User: What is the target, and where is the site?

Model: It is a HigA2-like helix-turn-helix domain-containing protein from Vibrio, possibly just one domain of it. The site spans strands, a loop and neighbouring helices. All structures and binding outcomes here are computed, not measured.

User: The target sequence is: MNDEKIKQELQKIIKNEYDCSKLVQREFAELLCKKQSRLCGILNNSIGTISISSLLDLVIKIGWKVETKSNSTSRYGFTLKRDSEKYREWKKGVAKMKRLRTAKTT

The starting antibody Fv, with heavy (HC) and light (LC) chains each numbered sequentially, is: VH: EVQLVESGGGLVRPGRSLRLSCTVSGFKVRNYDMSWVRQAPGKGLEWISFIDSDPDDPTKEYAASVKGRFTISRDDSKNIAYLQMNSLKTEDTAVYYCTRVLVYASFGGEKAAFDVWGQGTTVTVSS VL: DIQMTQSPSSLSASVGDRVTITCRTSQDIKTYLAWYQQKPGKAPKLLIFDADTLQTGVPSRFSGSGSGTVFTLTISSLQPEDFAAYYCQQSESKPWTFGQGTRLEIK

The two are predicted to dock like this:
């Protein structure tokens, strides 16, 4: 698998979580500790200048764990497994962000 | 040590009910999706039910062979998963395994395997 | 429903042999296939997920390959403890389905 395909797959995971969260970009970026403009680039397929390492850091914050493949007959690469405790913490963060939005607008 | 222990199996007549329990140790049920898989005598494996880890409104799914008759549930405070089996048929005769779902991501989505299995509990439905 | 067909249904092999088991799917499942081993009277054990990723603690003589509709499990040097049934399982869509199984006998 080449770098662009890896970036695209990591981007899809981030996009899916953004869509499922029902947060606006500013709120989602805040949970990831990133500037909104950086997140906007990721969400709109402007990932050419973003490193695989930076994208991995984001999926780890969302609750993924990187597993390297160590079988000699396996293709070079890695897979992502859910880190259940981190994912639960992430979902709590999403819920908190929604509560803060509601209190502010009412 | 991670362990799943099923209980509640037995011999019952058709039309009756049983409730299976899956007692979990070594991890917290609240953090994992859980599933039930069964195996009829001398046969292969059949997935039958799934429950996700959402504490408020978990998604539950069933194979067509049990839908409407079986109900999966969880009690996160007791660290137990359950399978309520109603209107049992002779075709439901099997070893029932409680399983932990391993969620992984690869090209285009989140997918699943069963990384921890209990020893199984036997349900025999005969007249 | 996605139908899973394993071949062969059974085979006999000697210690040290290279053994290959094939799983064919009725629809494209990309790489969303897992392999399980089940010894007589025991619960299944996960060997491989995502077509070729070895589960922690599984001996390196086990390997998986394939994508789309054809997948293989290979045991590079058969050991006496590998006598078991083997199942493939897809997770592309529910209901998640298993192959009918392959029984491996050691001569």
């Amino acid at each position: 698998m080449n770098d662009e395909k890896i970036k695209q797959e990591l981007q899809k995971i981030i996009k899916n979580e953004y869509d499922c969260s029902k947060l606006v970009q500013r709120e989602f970026a805040e949970l990831l500790c990133k500037k909104q403009s950086r997140l906007c680039g990721i969400l709109n397929n402007s990932i050419g200048t973003i490193s695989i390492s930076s994208l991995l850091d984001l999926v780890i914050k969302i609750g993924w764990k990187v597993e390297t493949k160590s079988n000699s007959t396996s293709r070079y690469g890695f897979t992502l497994k859910r880190d259940s405790e981190k994912y639960r913490e992430w979902k709590k963060g999403v819920a908190k962000m929604k509560r803060l939005r509601t209190a502010k607008t009412t | 040590e991670v362990q799943l222990v099923e209980s509640g199996g037995g011999l019952v007549r058709p039309g009756r009910s049983l409730r299976l329990s899956c007692t979990v140790s070594g991890f917290k049920v609240r953090n994992y999706d859980m599933s039930w898989v069964r195996q009829a005598p001398g046969k292969g494996l059949e997935w039958i039910s799934f429950i996700d880890s959402d504490p408020d409104d978990p998604t539950k799914e069933y194979a067509a062979s049990v839908k409407g008759r079986f109900t999966i549930s969880r009690d996160d405070s007791k660290n137990i998963a359950y399978l309520q089996m109603n209107s049992l048929k002779t075709e439901d005769t099997a070893v029932y395994y409680c399983t932990r779902v391993l969620v992984y991501a690869s090209f285009g989505g989140e997918k699943a395997a069963f990384d921890v299995w209990g020893q199984g509990t036997t349900v025999t439905v005969s007249s | 429903d996605i139908q899973m067909t394993q071949s062969p249904s059974s085979l006999s092999a000697s210690v040290g042999d290279r053994v290959t088991i094939t799983c064919r799917t009725s629809q494209d499942i990309k790489t969303y296939l897992a392999w399980y081993q089940q010894k007589p009277g025991k619960a299944p054990k996960l060997l491989i997920f995502d077509a070729d990723t070895l589960q922690t603690g599984v001996p390196s003589r086990f390997s998986g390959s394939g994508s789309g509709t054809v997948f293989t499990l290979t045991i590079s040097s058969l050991q006496p403890e590998d006598f078991a049934a083997y199942y493939c399982q897809q997770s592309e869509s529910k209901p998640w389905t298993f192959g009918q199984g392959t029984r491996l006998e050691i001569k």

The starting design has no reliable pose, so it offers no contacts to go by. What happens with HC V103W and E110T, both in CDR-H3?

Model: This candidate is expected to be a stronger binder and becomes the reference, the design that later substitutions build on. HC W103 lies against target R82, with a hydrogen bond between their backbones, and HC T110 rests on target W64. Both may help anchor the loop, but this pair cannot separate their contributions.

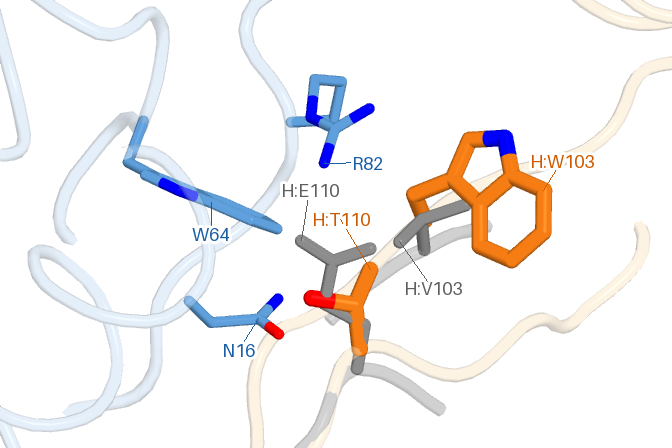
HC V103W and E110T near target N16, W64 and R82, with old side chains gray, new ones orange and target residues blue. Each close-up shows one of several predicted models, with close polar atoms joined by dashes; the discussion ignores those that don't recur across predictions.

User: HC S106 in CDR-H3 grazes target R75, and LC T53 in CDR-L2 packs against and hydrogen-bonds to target K69. What about HC S106Y with LC T53Y?

Model: The pair is predicted to impair binding severely. No dependable pose remains. Two large rings replacing small side chains may crowd the interface, though either alone could be responsible.

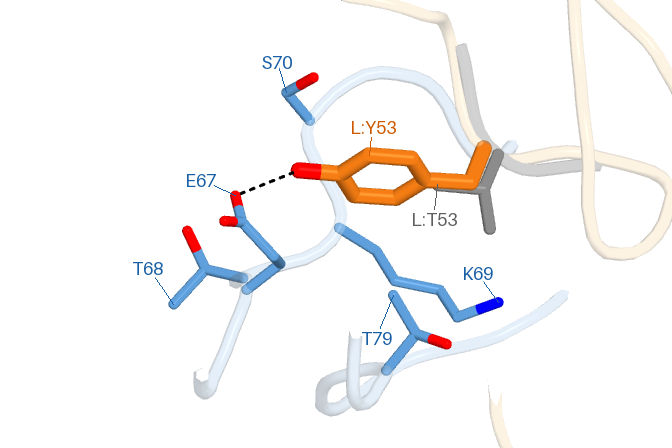
LC T53Y beside target E67, T68, K69, S70 and T79.

User: HC L102 in CDR-H3 sits against target K81, while LC D52 in CDR-L2 forms a salt bridge with target K69 and touches N71. How do HC L102I and LC D52Y fare?

Model: They give a predicted loss. HC I102 still meets K81, and LC Y52 leans on K69 and makes backbone hydrogen bonds with target S70. The ring may fit poorly, or isoleucine's branching may disturb CDR-H3.

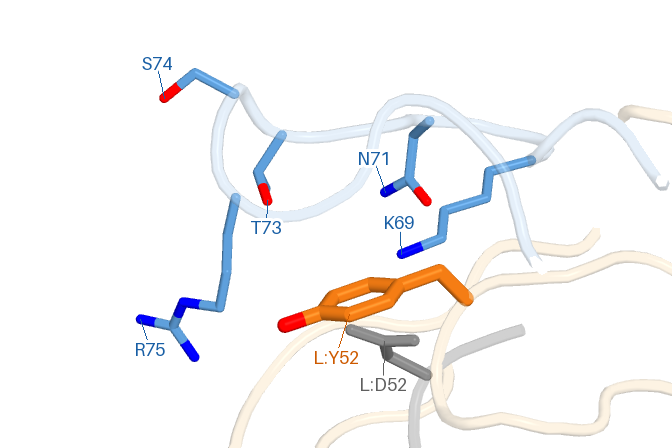
LC D52Y with target K69, N71, T73, S74 and R75.

User: LC Q55 in CDR-L2 hydrogen-bonds to target K81. What does Q55H do?

Model: It is predicted to be neutral, so the reference keeps glutamine. Histidine makes no lasting target contact, which suggests that this hydrogen bond contributes little.

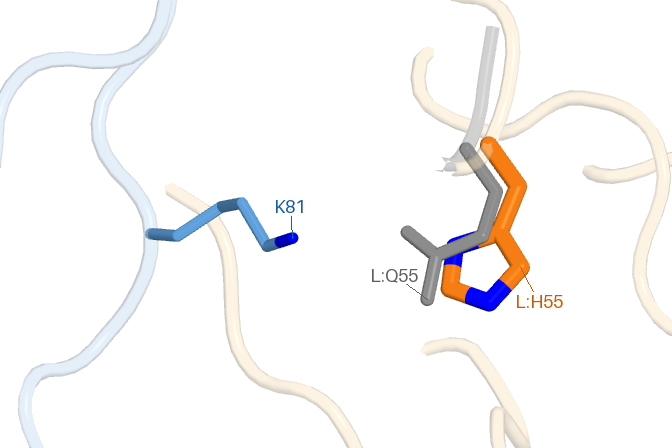
LC Q55H next to target K81.

User: HC W103 has its packing and backbone bond with target R82. What about W103D?

Model: That candidate is predicted to bind far more weakly, and its pose becomes uncertain. Aspartate could in principle pair with arginine, but burying a charge is costly, and this position probably needs nonpolar surface.

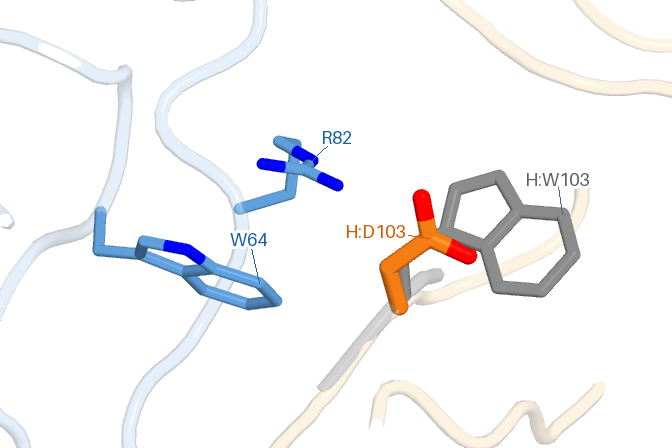
HC W103D near target W64 and R82.

User: HC F107 in CDR-H3 presses against target E9 and Y76. How does F107G compare?

Model: It is predicted to improve binding and is carried forward. Glycine only brushes target E9 and R75. Removing the ring may relieve crowding, or glycine may allow a more comfortable turn in the loop.

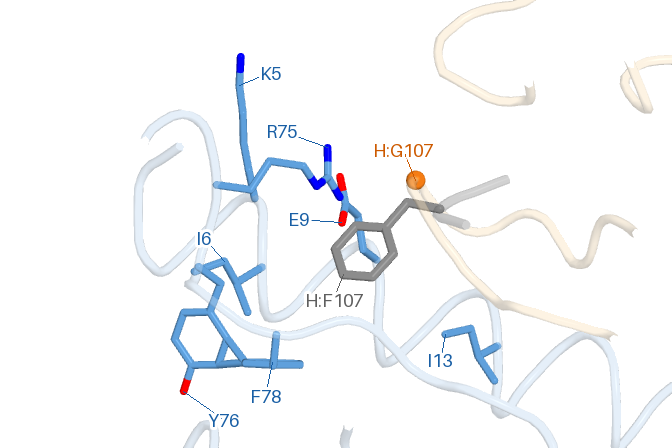
HC F107G among target K5, I6, E9, I13, R75, Y76 and F78.

User: From that light contact with target E9 and R75, what does HC G107L do?

Model: A weaker binder is expected. Leucine restores the packing on target E9 and Y76, yet like phenylalanine it trails glycine. Small size or backbone freedom seems to matter more here than added contact.

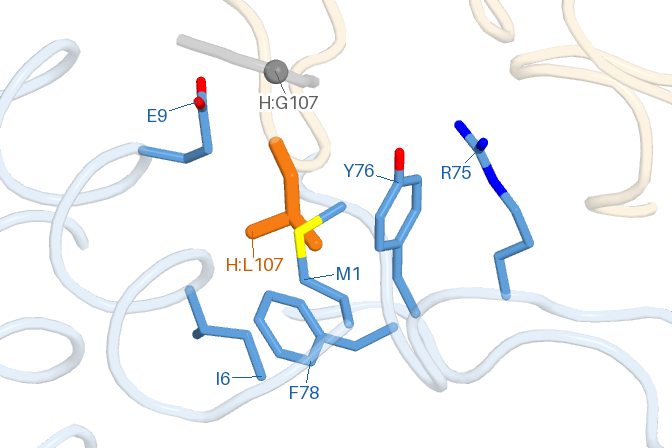
HC G107L with target M1, I6, E9, R75, Y76 and F78.

User: What if HC W103P is combined with G107F, changing the residues that hold target R82 and skim E9 and R75?

Model: The predicted loss is large, and no convincing pose emerges. An earlier reference held its pose with HC F107, so proline is the likelier cause of that collapse. It restricts the backbone and lacks an amide hydrogen, which could break the pairing with R82.

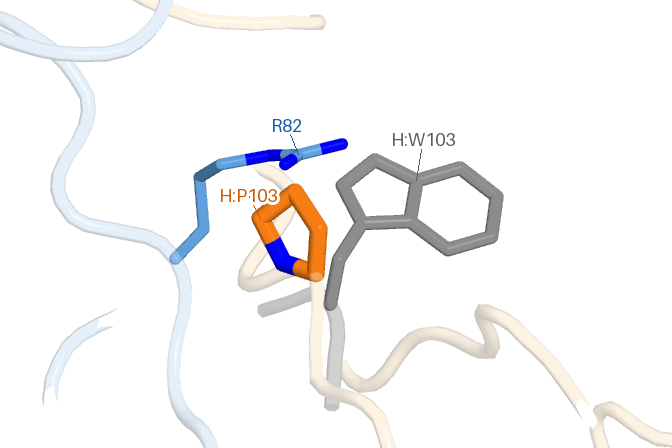
HC W103P beside target R82.

User: And HC W103V alone, again at the contact with target R82?

Model: This reversion is predicted to be deleterious. Valine keeps the backbone bond and touches target W64 and R82, and HC D33 gains a salt bridge with R82. Tryptophan is still favored, perhaps because its broad ring covers the arginine better.

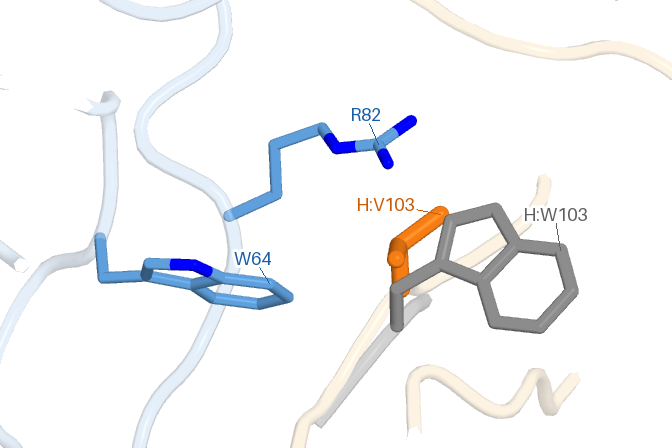
HC W103V with target W64 and R82.

User: LC D52 has its salt bridge with target K69. What is the effect of D52V?

Model: Predicted binding is about unchanged, and aspartate stays. Valine packs against K69 instead, so the charge pair looks replaceable by nonpolar contact with the lysine's long side chain.

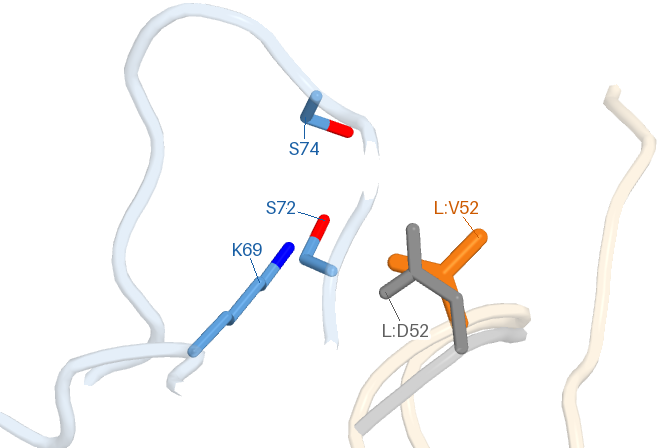
LC D52V near target K69, S72 and S74.

User: HC L102 rests on target K81, and LC T53 on target K69 and T79. What about HC L102Y with LC T53I?

Model: The candidate is expected to be a much weaker binder. It has no trustworthy pose. Both substitutions add bulk and the second removes a hydroxyl, so tight space is a plausible explanation, but neither can be singled out.

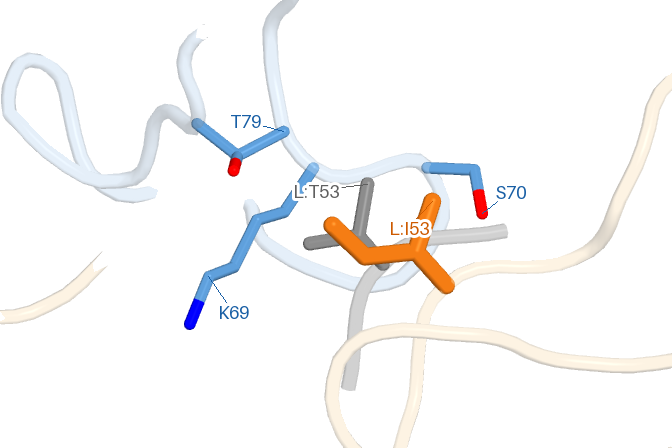
LC T53I beside target K69, S70 and T79.

User: HC Y104 in CDR-H3 makes only glancing contact with target W64, L80 and K81. How does Y104A fare?

Model: It is predicted to bind more weakly. Alanine keeps the same faint contacts. Elsewhere, HC S53 gains a hydrogen bond to target K91, while LC D50 loses a salt bridge with target K69. The tyrosine may support the binder's own arrangement; its direct contacts do not explain the result.

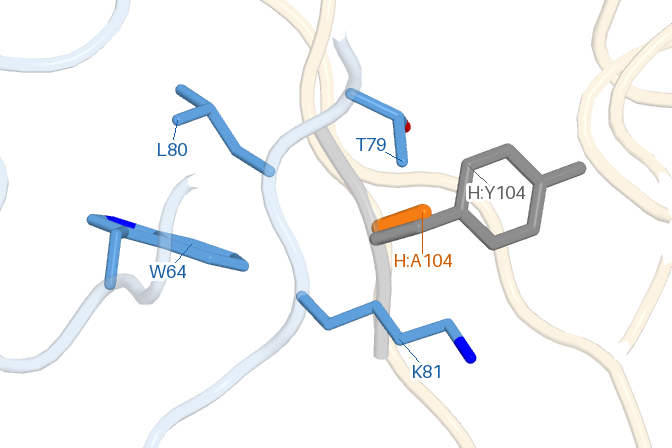
HC Y104A with target W64, T79, L80 and K81.

User: LC F49, in the framework, lies on target T79 and K81, and LC T56 in CDR-L2 just reaches target E67 and K81. What do F49D and T56Q do?

Model: Together they are predicted to impair binding. LC D49 forms a salt bridge with K81 and HC Y104 now packs against that lysine, but LC Q56 has no persistent contact. The charge pair may be a poor trade for aromatic packing, though T56Q could also contribute.

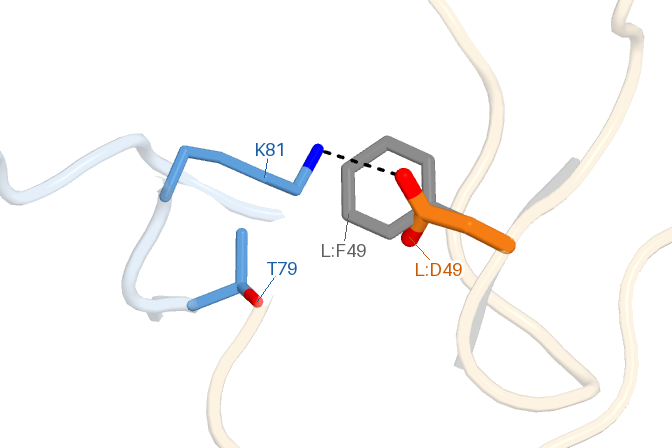
LC F49D near target T79 and K81.

User: HC R30 in CDR-H1 packs against target R88, placing two positive charges close together, and HC P55 in CDR-H2 has no stable contact. What about R30E with P55I?

Model: This is a predicted gain, and both enter the reference. HC E30 packs against R88 and makes a backbone hydrogen bond to it, while HC I55 lightly touches target R88 and K92. HC A105 loses its packing on target L80. Relief of charge repulsion is a reasonable explanation, although isoleucine may share the credit.

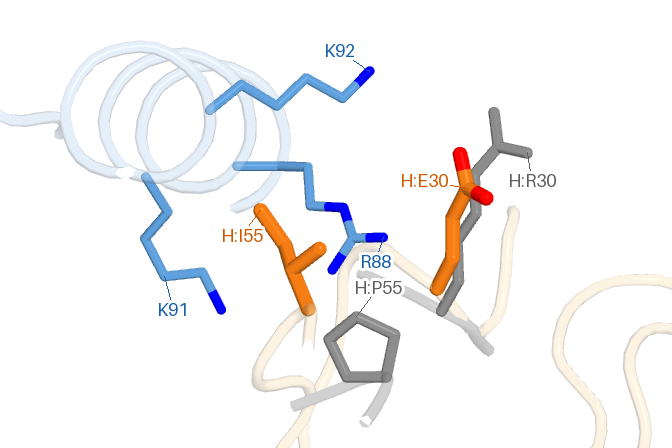
HC R30E and P55I with target R88, K91 and K92.

User: HC A112 in CDR-H3 makes no steady contact with the target. What does A112G do?

Model: It is predicted to be beneficial and is kept. Glycine makes no steady contact either, but HC A105 regains target L80, LC F49 packs on K81 and LC T53 on K69. Meanwhile HC N31 loses its contact with target R88, LC D50 a hydrogen bond to T79, and LC D52 its salt bridge with K69. The effect seems indirect, perhaps through a reseating of the loop.

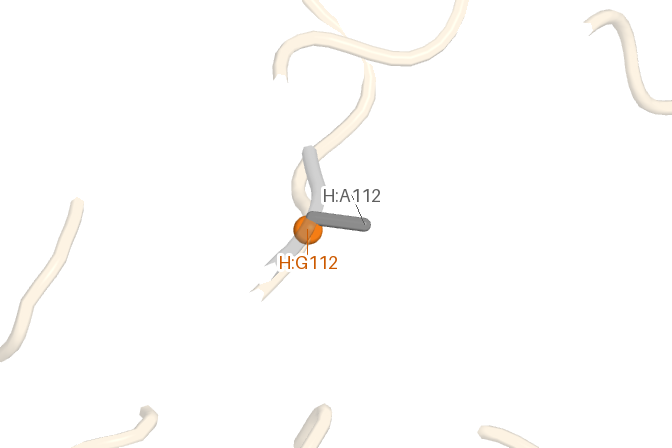
HC A112G, with no target residue close enough to be drawn.

User: Which design comes out best overall?

Model: That last candidate, carrying HC R30E, P55I, V103W, F107G, E110T and A112G with an unchanged LC. It is predicted to bind far more tightly than the start, with moderate confidence in its interface.

Its sequence is: VH: EVQLVESGGGLVRPGRSLRLSCTVSGFKVENYDMSWVRQAPGKGLEWISFIDSDIDDPTKEYAASVKGRFTISRDDSKNIAYLQMNSLKTEDTAVYYCTRVLWYASGGGTKGAFDVWGQGTTVTVSS VL: DIQMTQSPSSLSASVGDRVTITCRTSQDIKTYLAWYQQKPGKAPKLLIFDADTLQTGVPSRFSGSGSGTVFTLTISSLQPEDFAAYYCQQSESKPWTFGQGTRLEIK

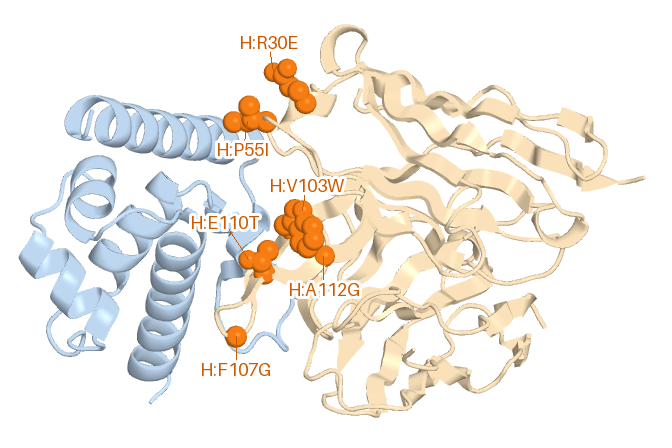
The whole final complex, with the target pale blue, the binder pale orange and side chains that differ from the start as orange spheres.

User: So what does this target want from a binder?

Model: The predictions favor a CDR-H3 that pairs its backbone with the target strand, HC W103 with R82 and HC A105 with L80. They prefer a large aromatic at HC 103, tyrosine over alanine at HC 104, and glycine at HC 107 and 112. HC T110 and A105 cover target W64.

Around that core, HC L102 and LC F49 lie against target K81, and the small, polar LC T53 meets K69 and T79. HC E30 and I55, favored as a pair, face target R88. LC 52 and 55 tolerate some change.

The predictions argue against aspartate or proline at HC 103 and bulk at HC 107. Less certainly, since these substitutions come in pairs, they disfavor enlarging HC 102, HC 106 or LC 53, an acid at LC 49, and a positive charge beside target R88. Although the site is rich in lysine and arginine, an extra salt bridge is no guarantee of a predicted gain.